# Nanobody mutations against Borrelia andersonii BptA

Target, protein BptA from Borrelia andersonii: FYKQKVNNVIYNKIVEKFEDNVFIDETYTYLFKDSNLKELVFIKSQLIVPEFENKNMMKATGYLADAYRALSTVYKFDFKVHDNKILGFKSVIFEGFEDARVSKHENNLPGEKWQQLKDFNIGDPNVNEKFFHLEFPFVVKNTLCVTISKRFFKKIKKLKRLKIVLISNEDREYKIDIENFLPKYNL

Starting nanobody (VHH), numbered sequentially rather than by an antibody scheme: EVQLVESGGGLVQPGRSLTLSCAASGSTLFNRLMGWYRQAPGKQRELVAAIVNGVTYYADSVKGRFTISRDNAKNSIYLQMNSLRPEDTALYYCARLRIVTGEADYWGQGTQVTVSS

In silico complex, binder last:
Amino acid sequence: FYKQKVNNVIYNKIVEKFEDNVFIDETYTYLFKDSNLKELVFIKSQLIVPEFENKNMMKATGYLADAYRALSTVYKFDFKVHDNKILGFKSVIFEGFEDARVSKHENNLPGEKWQQLKDFNIGDPNVNEKFFHLEFPFVVKNTLCVTISKRFFKKIKKLKRLKIVLISNEDREYKIDIENFLPKYNL
Amino acid sequence: EVQLVESGGGLVQPGRSLTLSCAASGSTLFNRLMGWYRQAPGKQRELVAAIVNGVTYYADSVKGRFTISRDNAKNSIYLQMNSLRPEDTALYYCARLRIVTGEADYWGQGTQVTVSS
């Protein structure tokens, strides 16, 4: 299966095999209805290599070995918020773990038609900063990317409900309260 | 299938800056080893910079002048090239590298950078 819907969550699994390397990307998408917060996406990404190659790479030195050790199982939430503004986020709060520190990264994209405009250079943080106070005649797709540790993932996986608050730099709150789907899909 | 498309090349004066972009389709660049190669006329392709999950590599010839970066949401990588020199003139390629061997398994078509008065 490449796509499957279970309990209002769209599951997608992509397996890329290149000789002795296997990448497994699992994506769990919850779609919100009638909200500027459009999606909560949980991503688990893994690299699997043969046992002998794993042992060899863990002993090795150099940039490939450093890169290999940086390729771990990665756990990430993406929160997609549509608005006519470029949004920044100052915090992400998981209920029950209000003091948790998570790594976050923001990305702001205009609608596809606006990506071609020379005066609006998407993906350049310095250029996007100049636009923070503007309202656009098109939808801006704001993605807050939150990378979490395996340890923290194990903690939130135990919750009955996922309750999360996103807080914008302008103190606007985006509240999430959904049935925790994480334990239902992880084998 | 994976496709890599480079852009941002051009003619620039020595000492100026240029940013190259590479957008991927058919696969995510998230948690993948990506790199920039270049090939000057009459020379072999050489790895200029590589990135995965915040770990970076730079060839000695470009350290301190070039910066590789990644934007997961745009599924893209970038090469910021500062203090350009005539010897940086080359066709620049985006590539996805196999982690165990370091060999590229996917290439873009390349974008030309020419540093000249």

Every structure and effect on binding described here is predicted by computation, not measured.

## 1. Arg98Pro and Val100Phe

The first parent is the starting nanobody. In its CDR3, Arg98 forms a salt bridge with target Glu19, and Val100 rests against target Glu53.

With Arg98Pro and Val100Phe, predicted affinity decreases sharply, and no reliable complex emerges. Proline removes a positive charge and restricts the backbone, either of which could hurt, but this mutant alone cannot separate the two mutations.

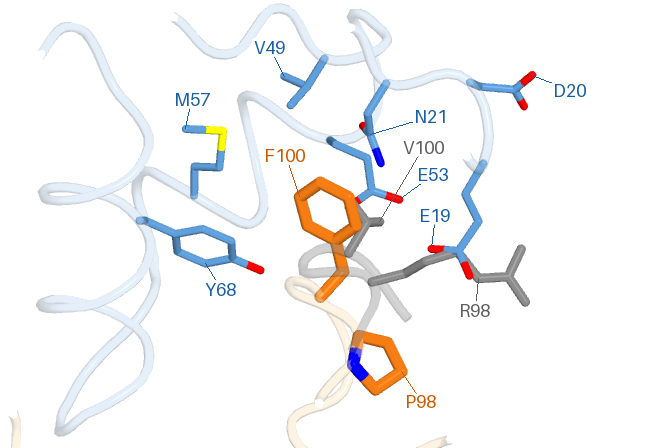
Arg98Pro and Val100Phe near target Glu19 and Glu53, with old side chains in gray, new ones in orange and target residues in blue. Dashes in these pictures mark polar contacts in a single prediction; the text counts only contacts that most of the models share.

## 2. Asn53Leu and Tyr106Met

Asn53 in CDR2 touches target Ala70 and hydrogen-bonds to its backbone, while Tyr106 in CDR3 only grazes target Phe18.

The mutant scores far below the parent, and its placement is too uncertain to assign contacts. A leucine side chain cannot make that hydrogen bond, a plausible cause, although Tyr106Met may contribute.

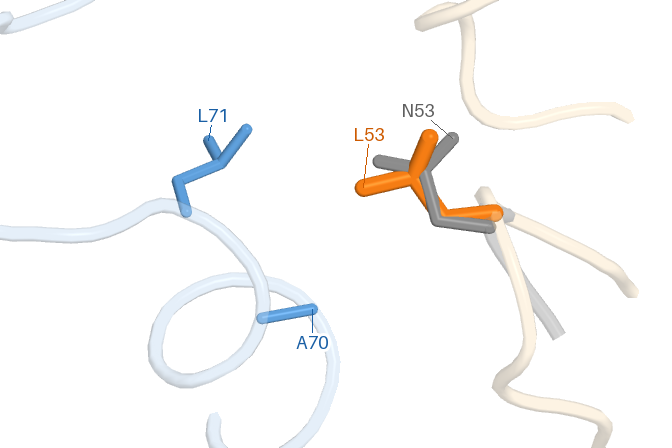
Asn53Leu with target Ala70 and Leu71, the parent overlaid on the mutant's pose.

## 3. Arg32Glu, Val55Leu and Tyr57Leu

Arg32 in CDR1 forms salt bridges with target Glu16 and Asp25 and lies against Phe23. In CDR2, Val55 meets target Asp66 and Ala70, and Tyr57 meets target Tyr63.

Together the mutations bring a large decrease in predicted affinity, leaving no dependable pose. Glutamate would probably be repelled by the acidic residues that arginine paired with, though the leucines may also fit poorly.

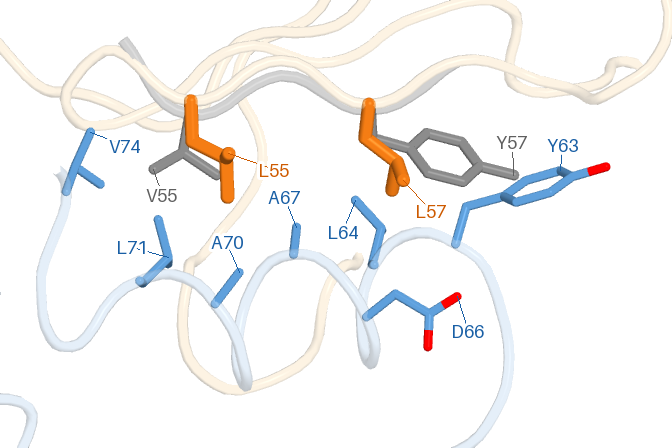
Val55Leu and Tyr57Leu with target Tyr63, Asp66 and Ala70, the parent superimposed on the mutant.

## 4. Arg96Phe

Arg96 in CDR3 makes a salt bridge to target Glu16 and leans on target Phe18.

This single mutant scores far below the parent and cannot be placed with confidence. Phenylalanine could in principle pack against an aromatic neighbour, but it cannot pair with glutamate, which suggests that the charge matters here.

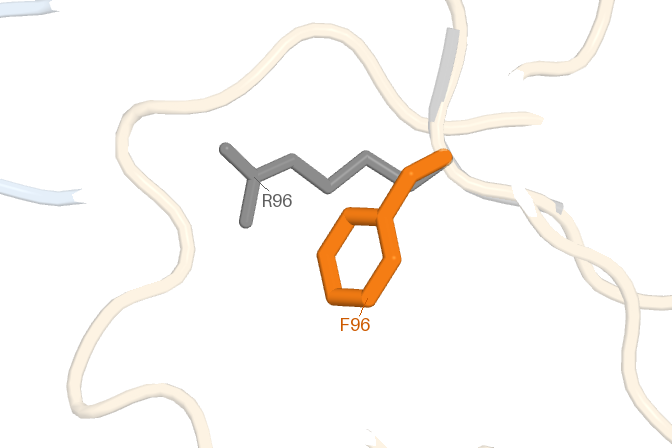
Arg96Phe, with the parent overlaid on the mutant's pose and no target residue close enough to draw.

## 5. Asn53Gly and Ile99Leu

Binder Asn53 hydrogen-bonds to the backbone of target Ala70. Ile99 in CDR3 sits on the same helical stretch, against target Ala67, Tyr68 and Leu71.

Predicted affinity decreases, and the new contacts are uncertain. Glycine has no side chain to supply the hydrogen bond, which may explain the loss, but leucine's different branching could also play a part.

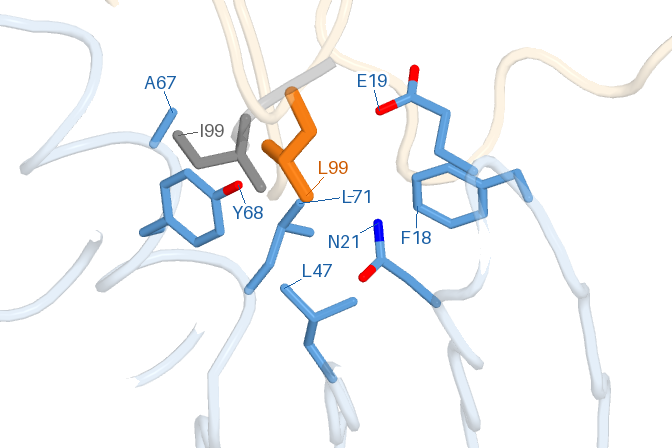
Ile99Leu beside target Ala67, Tyr68 and Leu71.

## 6. Arg98Pro

Binder Arg98, the salt-bridge partner of target Glu19, now becomes proline with no accompanying mutation.

The result scores far below the parent, without a trustworthy pose. Arg98Pro is therefore enough to produce a loss like that of mutant 1. The missing charge, a distorted CDR3 or both could be responsible.

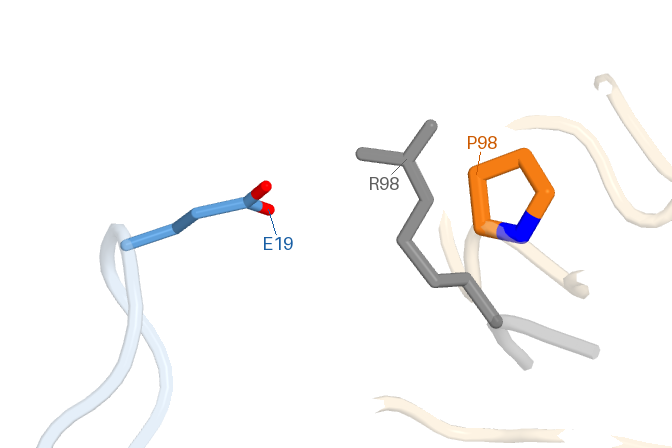
Arg98Pro next to target Glu19.

## 7. Ile99Leu, Val100Phe and Glu103Asp

In CDR3, Ile99 touches target Ala67, Tyr68 and Leu71, Val100 touches target Glu53, and Glu103 has no lasting contact.

Predicted affinity is essentially unchanged, so the starting design remains the parent. Leu99 keeps target Tyr68 and Leu71 but loses Ala67, Phe100 spreads across target Val49, Glu53 and Met57, and Asp103 stays unengaged. The framework gains contacts with target Asn107 and Asn126, while binder Asn31 loses its hydrogen bond to target Ser45 and its packing with Ser45 and Leu71. Gains and losses may cancel. Leu99 is tolerated in this setting, which hints that Asn53Gly is the problem in mutant 5.

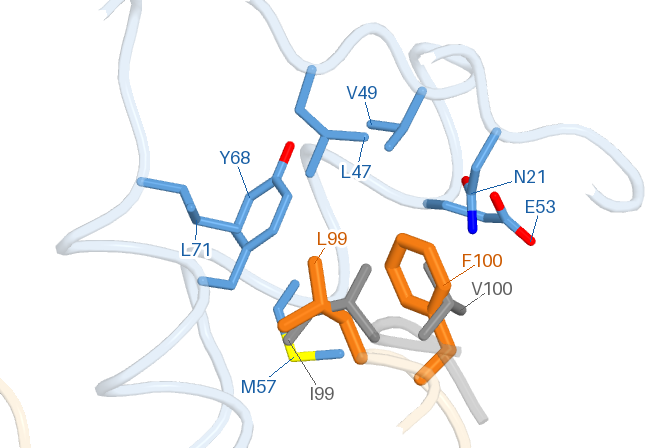
Ile99Leu and Val100Phe among target Val49, Glu53, Met57, Tyr68 and Leu71.

## 8. Leu33Ile and Val100Pro

Leu33 in CDR1 only brushes target Leu64 and Ala67, and binder Val100 lies against target Glu53.

The mutant scores above the parent and replaces it. Ile33 packs against target Ala67 and Leu71, Pro100 keeps the Glu53 contact, and binder Ile99 trades target Ala67 for Met57. Closer nonpolar packing on the helix or a stiffer CDR3 could explain the gain, but neither mutation is tested alone.

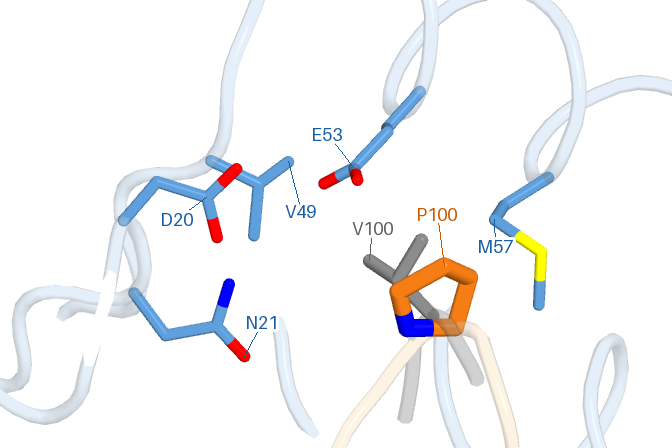
Val100Pro with target Val49, Glu53 and Met57.

## 9. Ile33Leu, Ile99Val and Pro100Leu

In the new parent, Ile33 contacts target Ala67 and Leu71, Ile99 contacts target Met57 and Tyr68, and Pro100 contacts target Glu53. Ile33Leu restores the starting residue.

Predicted affinity increases slightly, and all three mutations are carried forward. Leu33 keeps only Ala67, Val99 settles on target Ala67, Tyr68 and Leu71, and Leu100 spans target Val49, Glu53, Met57 and Tyr68. The smaller valine may fit the helix while leaving room for its larger neighbour. Evidently neither Ile33 nor Pro100 is essential in this combination.

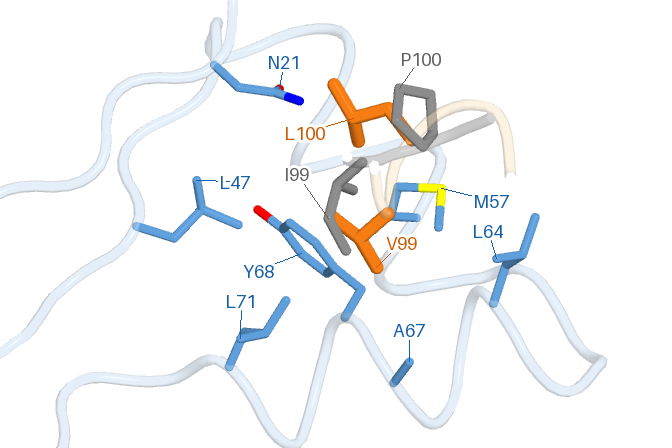
Ile99Val and Pro100Leu near target Met57, Ala67, Tyr68 and Leu71.

## 10. Asn31Trp, Arg98Asn and Asp105Val

Asn31 in CDR1 hydrogen-bonds to target Ser45 and packs against it and Val74. In CDR3, Arg98 pairs with target Glu19, and Asp105 skims target Phe18.

This combination scores far below the parent. Trp31 touches target Val74 and Thr147 without the Ser45 bond, Asn98 meets Glu19 without a salt bridge, and Val105 lies on target Phe18 and Glu19. Binder Leu33, Leu47 and Leu100 lose target Ala67, Tyr63 and Tyr68, respectively. The lost polar pairings and looser packing probably outweigh new hydrogen bonds from binder Thr19 to the backbone of target Gly123 and Asp124.

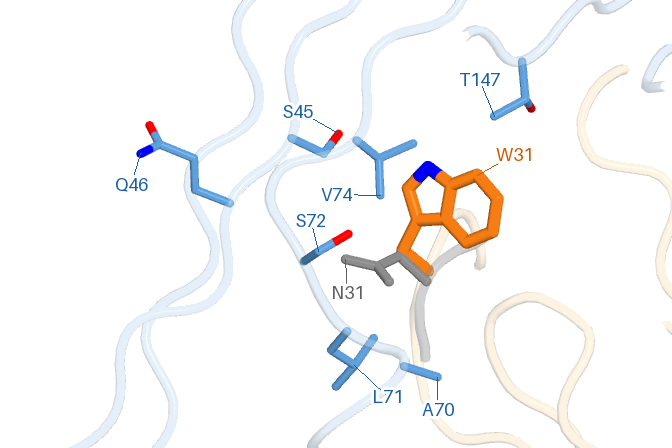
Asn31Trp with target Ser45, Val74 and Thr147.

## 11. Arg96Val and Val99Met

Binder Arg96 forms a salt bridge with target Glu16, and binder Val99 nestles against target Ala67, Tyr68 and Leu71.

Predicted affinity decreases steeply, and no convincing pose is found. As in mutant 4, a nonpolar residue at position 96 cannot pair with Glu16, a likely cause. The longer methionine might also crowd the helix.

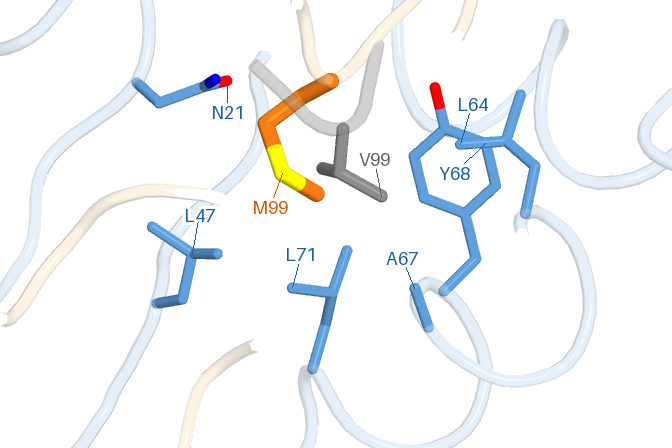
Val99Met facing target Ala67, Tyr68 and Leu71.

## 12. Asn53Leu

Here the only residue replaced is binder Asn53, which hydrogen-bonds to the backbone of target Ala70.

The mutant scores far below the parent, and its position on the target is unresolved. Leucine is close to asparagine in size but has no amide. Together with mutants 2 and 5, this points to the hydrogen bond as an important anchor.

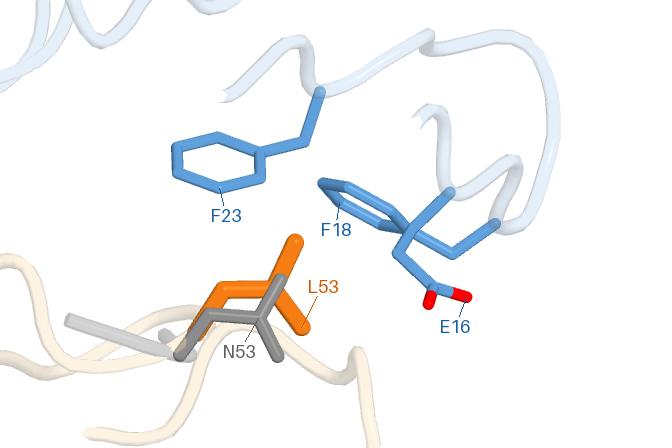
Asn53Leu with target Glu16, Phe18 and Phe23, the parent overlaid on the mutant's pose.

## 13. Leu100Asn

Leu100 in CDR3 covers target Val49, Glu53, Met57 and Tyr68.

With asparagine there, the mutant scores about level with the parent, which is retained. Asn100 hydrogen-bonds to target Asp20, Asn21 and Glu53 and still packs against Glu53. The framework picks up target Leu109 and Gly111, while binder Val55 loses target Asp66 and Ala70. The surface around position 100 offers both polar and nonpolar partners, so hydrogen bonding may substitute for hydrophobic packing.

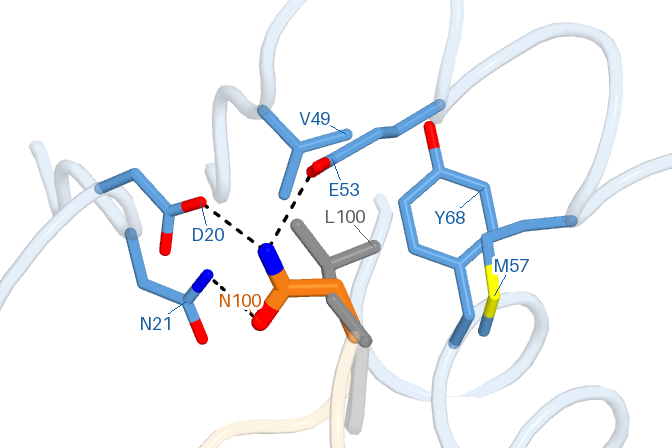
Leu100Asn among target Asp20, Asn21, Val49, Glu53 and Met57.

## 14. Ser27Met and Tyr106Leu

Ser27 in CDR1 hydrogen-bonds to target Glu16, and binder Tyr106 has only a glancing contact with target Phe18.

Predicted affinity decreases. Met27 hardly reaches Glu16, and Leu106 has no stable contact. Binder Arg98 loses its salt bridge to target Glu19 and binder Asn31 leaves target Val74, although the framework gains target Leu109 and Asn126. Removing the serine hydroxyl may loosen the hold on this acidic patch, or Tyr106Leu may shift CDR3.

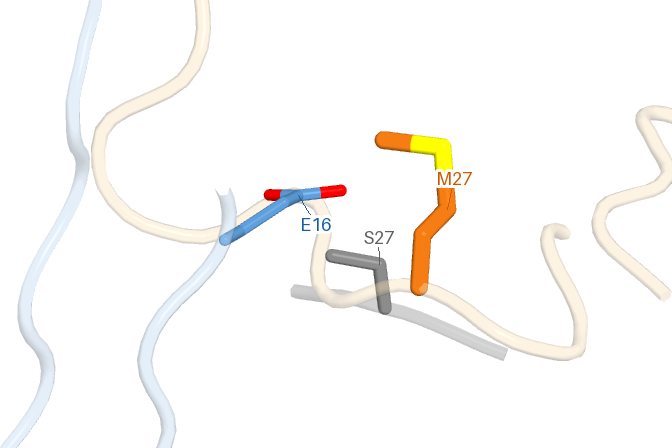
Ser27Met beside target Glu16.

## 15. Thr56Ile

Thr56 in CDR2 makes no persistent contact with the target.

The mutant scores slightly above the parent and is kept. Ile56 has no steady partner on the target either, so the contacts do not explain this small gain.

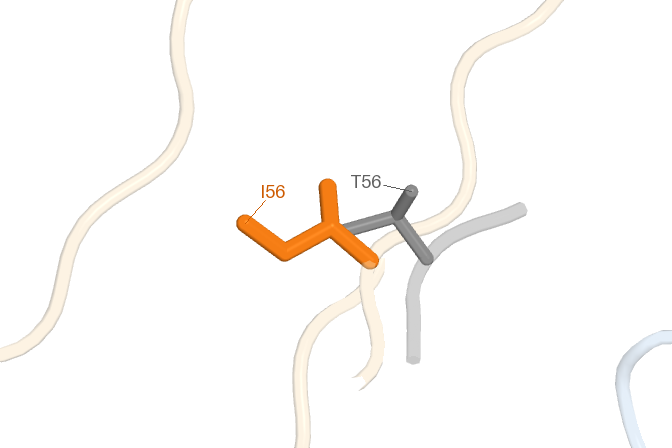
Thr56Ile, with no target residue near enough to show.

## What the predictions favor against BptA

The best design overall is mutant 15: EVQLVESGGGLVQPGRSLTLSCAASGSTLFNRLMGWYRQAPGKQRELVAAIVNGVIYYADSVKGRFTISRDNAKNSIYLQMNSLRPEDTALYYCARLRVLTGEADYWGQGTQVTVSS

It differs from the starting nanobody by Thr56Ile, Ile99Val and Val100Leu and scores far above it. Its interface is predicted with moderate confidence.

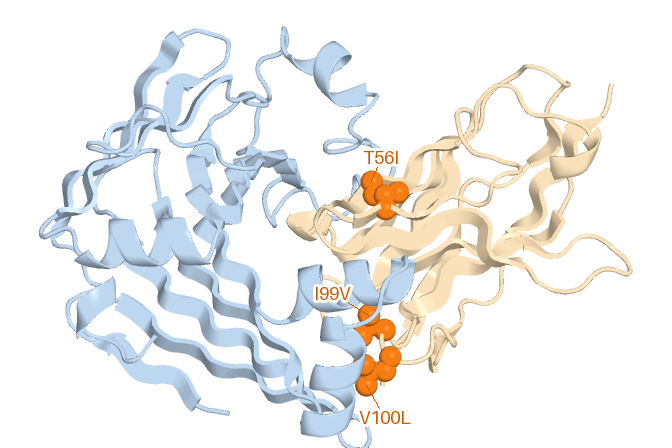
The final complex, with BptA in pale blue, the nanobody in pale orange and side chains changed from the start as orange spheres.

The predictions favor arginines facing the target's acidic residues: binder Arg32 at Glu16 and Asp25, Arg96 at Glu16, and Arg98 at Glu19. They also favor small hydrogen-bonding side chains: binder Asn53 at the backbone of target Ala70, Asn31 at target Ser45, and Ser27 at target Glu16. Single mutants support binder positions 53, 96 and 98, while the evidence for 27, 31 and 32 comes only from combinations.

The target helix around Ala67 and Leu71 appears to suit compact aliphatic residues such as binder Leu33, Val52 and Val99. Binder Phe30, never varied, packs on the target's strands, and binder Val55 and Tyr57 extend the helix contact. Position 100 is permissive, with leucine and asparagine giving similar predicted affinity.

The changes to avoid are removing or reversing the arginine charges, placing proline at position 98, and exchanging the small polar anchors for hydrophobic side chains.